Scientist: The starting design is a 74-residue minibinder against the regulatory protein RecX from Prevotellamassilia.

Target sequence: MNNPLFWAAKLCAAREYCSDDIRRKLIQKSIAPKEADELCRQLKEKGFLDDQRYARAYVADKYRFNHWGRVKIRFMLRSKRLPEELIDEALAGIDEEAYLEALGDFLIGRLKTLGDKATEEDAWKVARSAINRGYESALVAKVMEERVSKFLKEQED

Starting binder: LRQSFRSALLTLAEEYAEEAKEHGSEAALEAYERFVSIARSTDDLDEIGSAKDTFMEPMFGIELKLEEEEDDDE

Here is the predicted structure of the unmutated complex.
Amino acid sequence: MNNPLFWAAKLCAAREYCSDDIRRKLIQKSIAPKEADELCRQLKEKGFLDDQRYARAYVADKYRFNHWGRVKIRFMLRSKRLPEELIDEALAGIDEEAYLEALGDFLIGRLKTLGDKATEEDAWKVARSAINRGYESALVAKVMEERVSKFLKEQED
Amino acid sequence: LRQSFRSALLTLAEEYAEEAKEHGSEAALEAYERFVSIARSTDDLDEIGSAKDTFMEPMFGIELKLEEEEDDDE
């Protein structure tokens, strides 16, 4: 491959990548691992790669547009070899109160689509959907107790 | 809800373990067995919840692997 730094910089100019993404693409193009590491260092120095910037953008995108919870986002960022400190910082950018409200609204909204006599069993089926989106299981249980149990109890009365 | 919390998470884990068998994920089946052991050995809801979240990692890994196979062509 001719001029791998230019090739990789062109990729980074087109969209955001983390260092591990570019490293793997370079190795797939038969660049030796040590050379790929040096190329990533140069790309970071020039501002084409910034793993903190990447993590922040990833969290914002997946939370806002894919409606993922933090467990799923964290797993996906770990699979990209991002350090835990960067992942923690990026996830902390999600407002905790808004996160809890979105989860509660999701649970109640899904329950309402099941009809007027949704049961506690139905509530736990909806909880599976939230856990599958990556919301923390203990948090889902707490929101179930606080919002959904009261909702179902009022429905019976 | 505390008693139904353990039961609900165990039921959900069984559903995910069935999916893991279909995809041949040994890691997900091992994680299922570890979760079940923890869920039956404690009444601490935060511990049970944390164990369940750890079990979700192999399931997210299956989803990621399938997406990578579809997107290999750039």

How does it sit?

Colleague: All structures and binding effects here come from evaluating computer-modelled interfaces, not from measurement. The binder mainly uses helices 1 and 3. Its L1 rests on the target's E120 and E145, F5 and A8 lie against W124, and L12, E15, Y16 and E19 gather around R128. From helix 3, D53 hydrogen-bonds to the target's S137, M56 meets I131 and N132, and E57, F60, E63 and L64 cover the patch formed by V71, K72, F75 and M76.

Scientist: The first step is F5L. What happens?

Colleague: Predicted binding is reduced. The binder's F5 lies against the target's W124 and A141, and with leucine there is no reliable pose. Leucine is still hydrophobic, so the size or flat face of the ring probably matters.

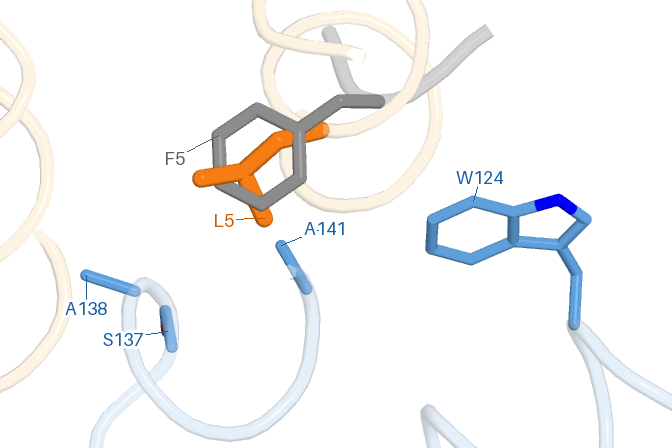
F5L beside W124 and A141, with the old side chain in gray, the new one in orange and target residues in blue. The close-ups each come from a single predicted structure, whose polar contacts are dashed; the description keeps to bonds found in a majority of the models.

Scientist: What about L1M+G49A?

Colleague: The pair reduces predicted binding. L1 touches the target's E120 and E145, while G49 in helix 3 just grazes S137 and A138. The variant's placement is uncertain, and either mutation could be responsible.

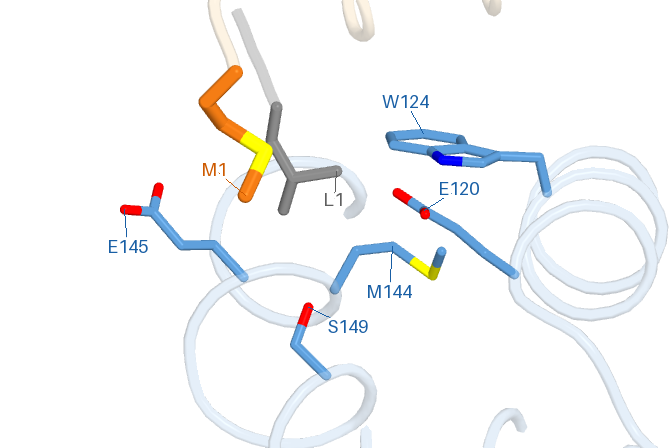
L1M with target residues E120, W124 and E145.

Scientist: And L1Y+E15Y?

Colleague: Predicted binding drops, and no dependable pose emerges. Tyrosine adds bulk at position 1, and at 15 it removes the charge behind a salt bridge to the target's R128. Both are plausible costs.

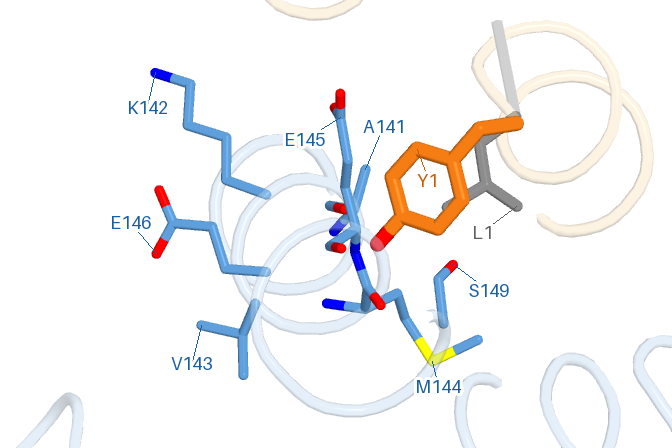
L1Y laid onto the earlier design's pose, near target residues A141, M144 and E145.

Scientist: How does D46Q+G49L fare?

Colleague: It lowers predicted binding. Both original residues only brush the target around A138. Leucine may need more room than glycine leaves, and glutamine removes a negative charge, but without a trustworthy pose neither explanation can be checked.

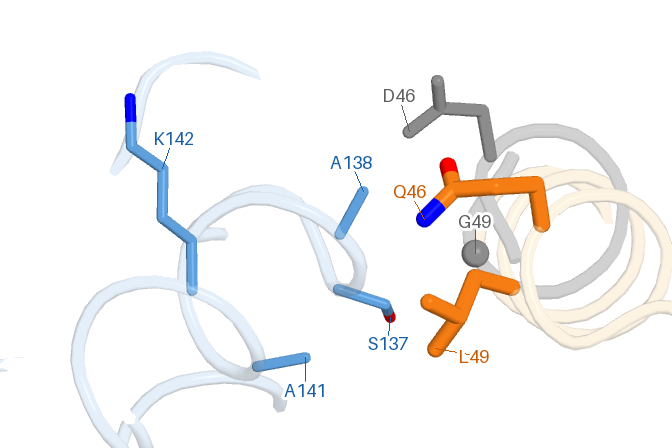
D46Q+G49L with target residues S137, A138, A141 and K142.

Scientist: Next is L12Y+G49M.

Colleague: Predicted binding is reduced, with no settled pose. L12 rests on the target's R128, where tyrosine might fit poorly. Alanine, leucine and methionine at 49 all appear in weaker predictions, which hints at tight space, though each comes with a second mutation.

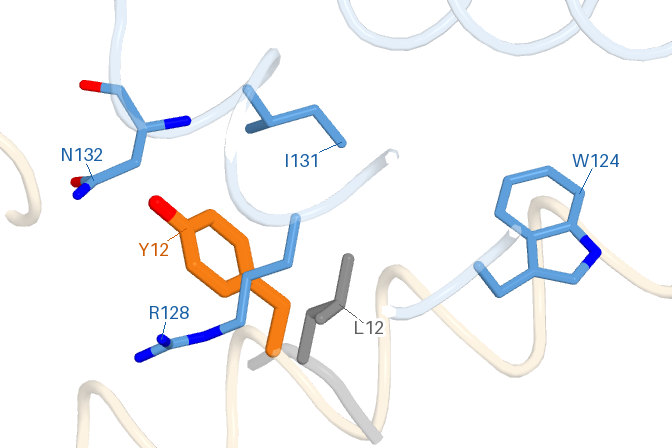
L12Y laid onto the earlier design's pose, with target residues W124, R128, I131 and N132.

Scientist: What does F60E do?

Colleague: It weakens predicted binding. F60 nestles against the target's V71, K72 and F75. Glutamate could in principle pair with that lysine, but the variant has no clear placement. Nonpolar packing seems more valuable here than a possible charge pair.

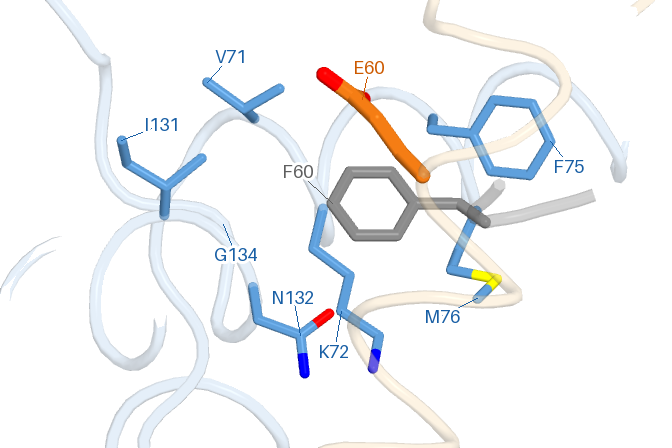
F60E laid onto the earlier design's pose, with target residues V71, K72 and F75.

Scientist: And L1M+M59L?

Colleague: Predicted binding falls, and the pose is unresolved. M59 has no lasting contact with the target, so suspicion turns to replacing L1 beside E120 and E145. An indirect effect through helix 3 remains possible.

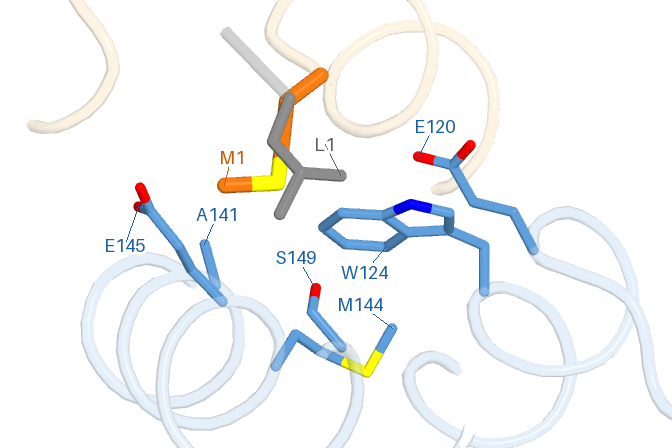
L1M with target residues including E120, M144 and E145.

Scientist: What about D73N?

Colleague: Predicted binding is essentially unchanged. This position lies in the binder's tail, and neither residue steadily touches the target. The starting design remains the current lead.

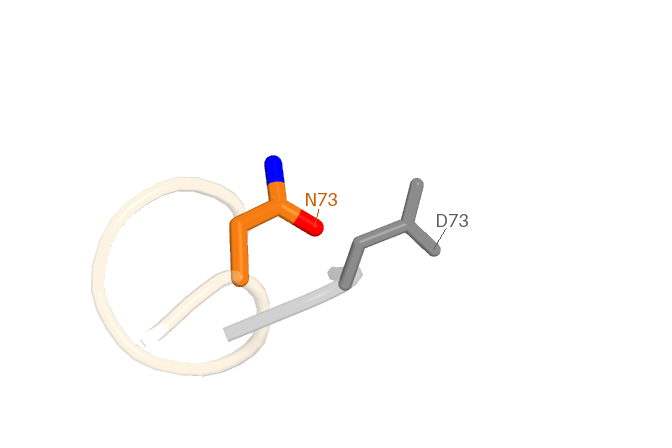
D73N, with no target residue close enough to be drawn.

Scientist: How about D53E?

Colleague: That reduces predicted binding. D53 fits against the target's V71 and E136 and hydrogen-bonds to S137, including its backbone. Glutamate keeps the charge but yields no convincing pose, perhaps because its extra carbon spoils that geometry.

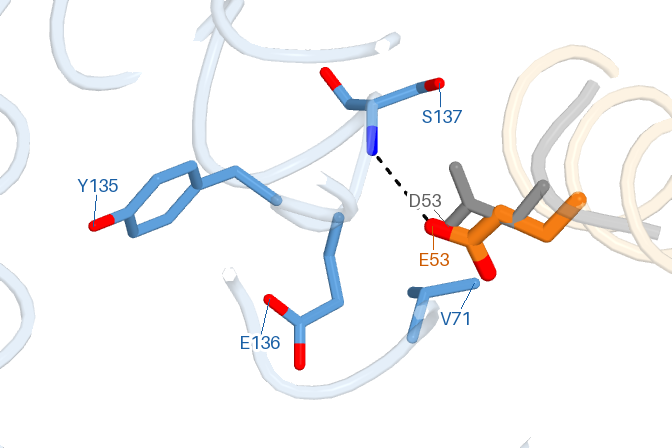
D53E with target residues V71, Y135, E136 and S137.

Scientist: And D53Y, at the same position?

Colleague: Predicted binding is sharply reduced, and the binder cannot be placed with confidence. A bulky ring is unlikely to reproduce the compact carboxylate's hydrogen bonds to S137, and it may crowd the site too.

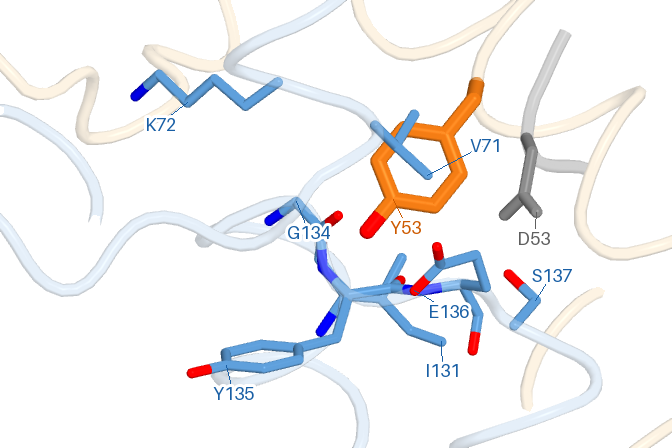
D53Y laid onto the earlier design's pose, with target residues V71, E136 and S137.

Scientist: What comes of P58A+L64M?

Colleague: Predicted binding is improved, making this the current lead. L64 touches the target's M76, whereas M64 reaches F75 and S79, and the binder's E57 gains contact with V71. Position 58 makes no steady contact either way, but replacing proline could regularize helix 3. Either mutation, or both, may supply the gain.

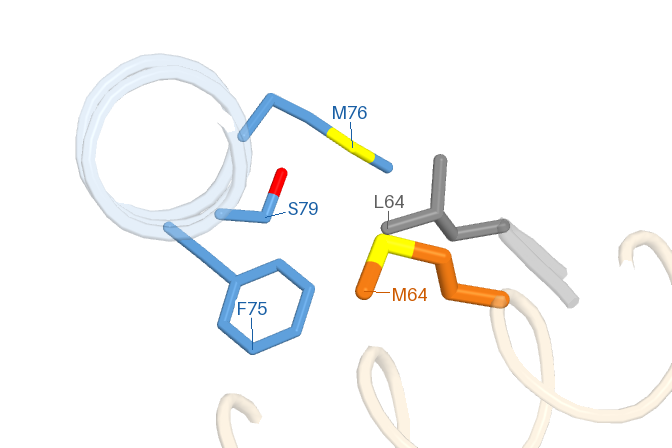
L64M with target residues F75, M76 and S79.

Scientist: On that lead, what does Y16K do?

Colleague: It improves predicted binding and is carried forward. In the lead, Y16 hydrogen-bonds to the target's N132, while K16 only skims that residue. The contacts don't explain the improvement.

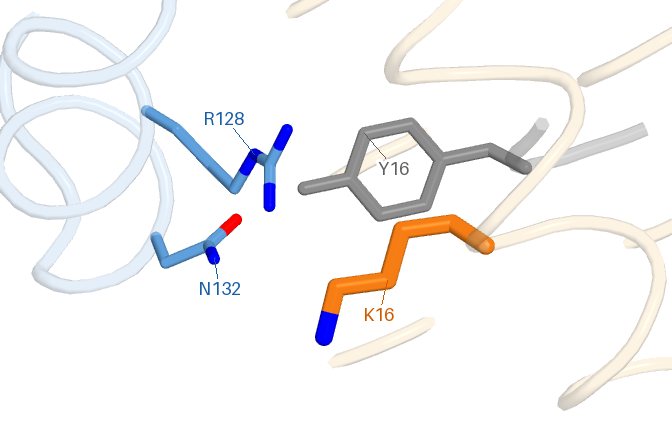
Y16K with target residues R128 and N132.

Scientist: Next, D53N+E74H.

Colleague: There is a large reduction in predicted binding, with no reliable pose. E74 is in the tail without a steady contact, so D53N is the likelier cause, though it isn't isolated. Asparagine keeps aspartate's size but loses the charge and swaps an acceptor for a donor, which may not suit the target's S137.

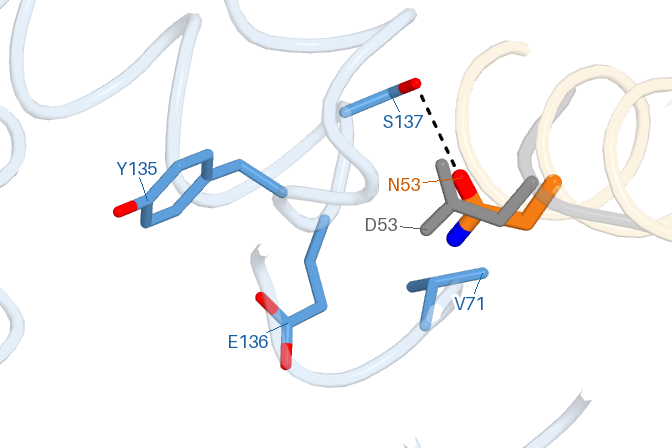
D53N with target residues V71, Y135, E136 and S137.

Scientist: And F60N?

Colleague: Predicted binding is greatly reduced. In the current lead, F60 contacts the target's V71, K72, F75 and G134, while the asparagine variant finds no clear seat. Like glutamate, this smaller polar residue probably cannot replace the ring's broad nonpolar surface.

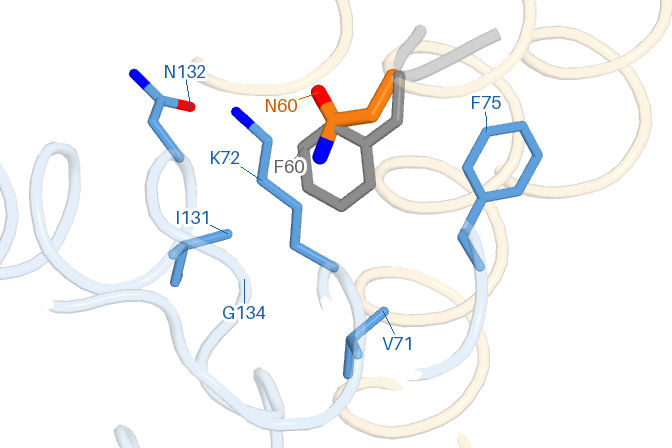
F60N laid onto the earlier design's pose, with target residues V71, K72, F75 and G134.

Scientist: What about S4K+K52M?

Colleague: Together they improve predicted binding and give a new lead. S4 hydrogen-bonds to the target's E120; K4 forms a salt bridge with it and also lies along W124, using both its charge and its hydrocarbon stem. M52 rests on S137 as K52 does. Elsewhere, the binder's K16 gains a hydrogen bond to N132, and M64 picks up M76. K4 offers the more visible explanation, but the credit can't be divided.

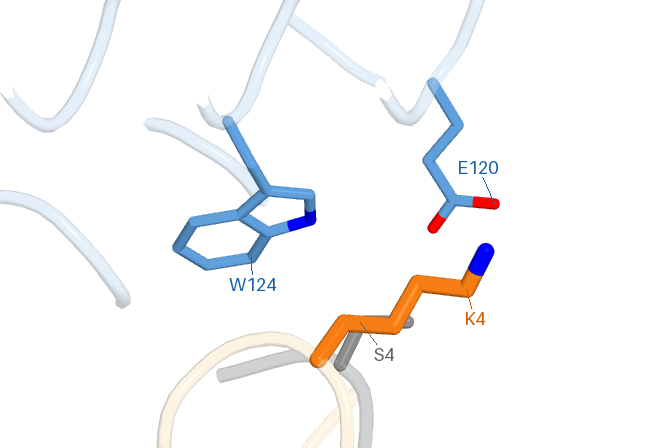
S4K with target residues E120 and W124.

Scientist: And L45V+E57T?

Colleague: Predicted binding is improved, and both mutations are kept. V45 sits against the target's A138, which L45 hardly reaches. T57 retains contact with F75 but gives up V71 and the salt bridge to R78 that E57 makes in the previous lead. The binder's D46 also loses a salt bridge to K142. Closer packing at 45 may help, but the contacts don't fully account for the gain.

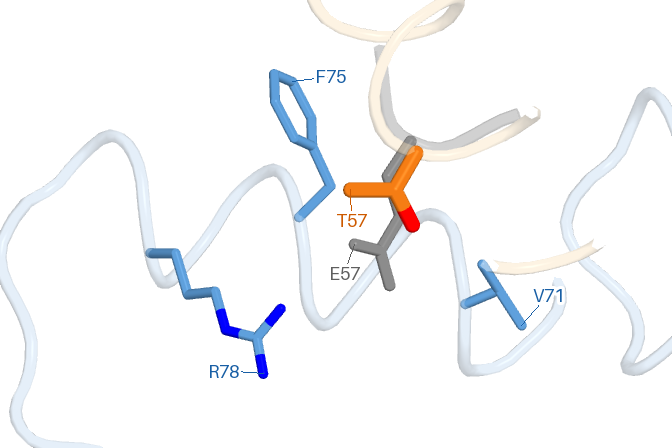
E57T with target residues V71, F75 and R78.

Scientist: Which design comes out best overall?

Colleague: The one carrying S4K+Y16K+L45V+K52M+E57T+P58A+L64M. Its predicted binding is greatly improved over the start, and its interface is modelled with confidence.

Final binder: LRQKFRSALLTLAEEKAEEAKEHGSEAALEAYERFVSIARSTDDVDEIGSAMDTFMTAMFGIEMKLEEEEDDDE

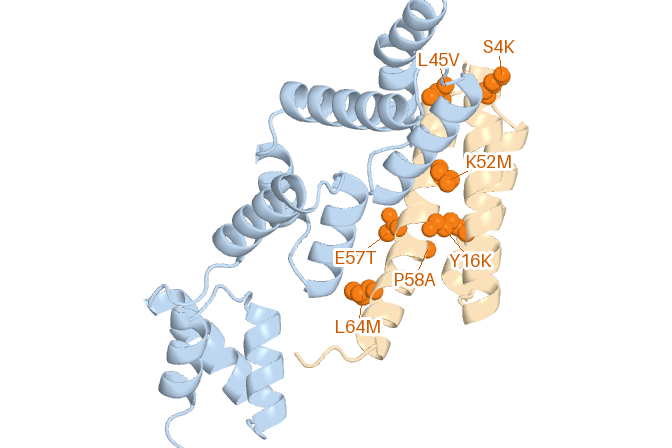
The final complex, with the target in pale blue, the binder in pale orange and side chains that differ from the start as orange spheres.

Scientist: So what does this target want from a binder?

Colleague: The predictions favor a short carboxylate at binder position 53, hydrogen-bonding to the target's S137, and phenylalanines at 5 and 60, against W124 and the V71, K72 and F75 patch. Around them, L1, A8, L12 and M56 supply nonpolar packing, and E63 pairs with the target's K72.

They also favor lysine at 16 near the target's N132. With the caveat that these arrive in pairs, they favor lysine at 4 by E120, valine at 45 on A138, methionines at 52 and 64, threonine at 57, and alanine over proline at 58.

They argue against lengthening or probably neutralizing D53, putting a polar residue at 60, or trading F5 for leucine. More tentatively, they discourage enlarging G49 or replacing L1. Salt bridges alone are a poor guide, since predicted binding can improve even as some are lost.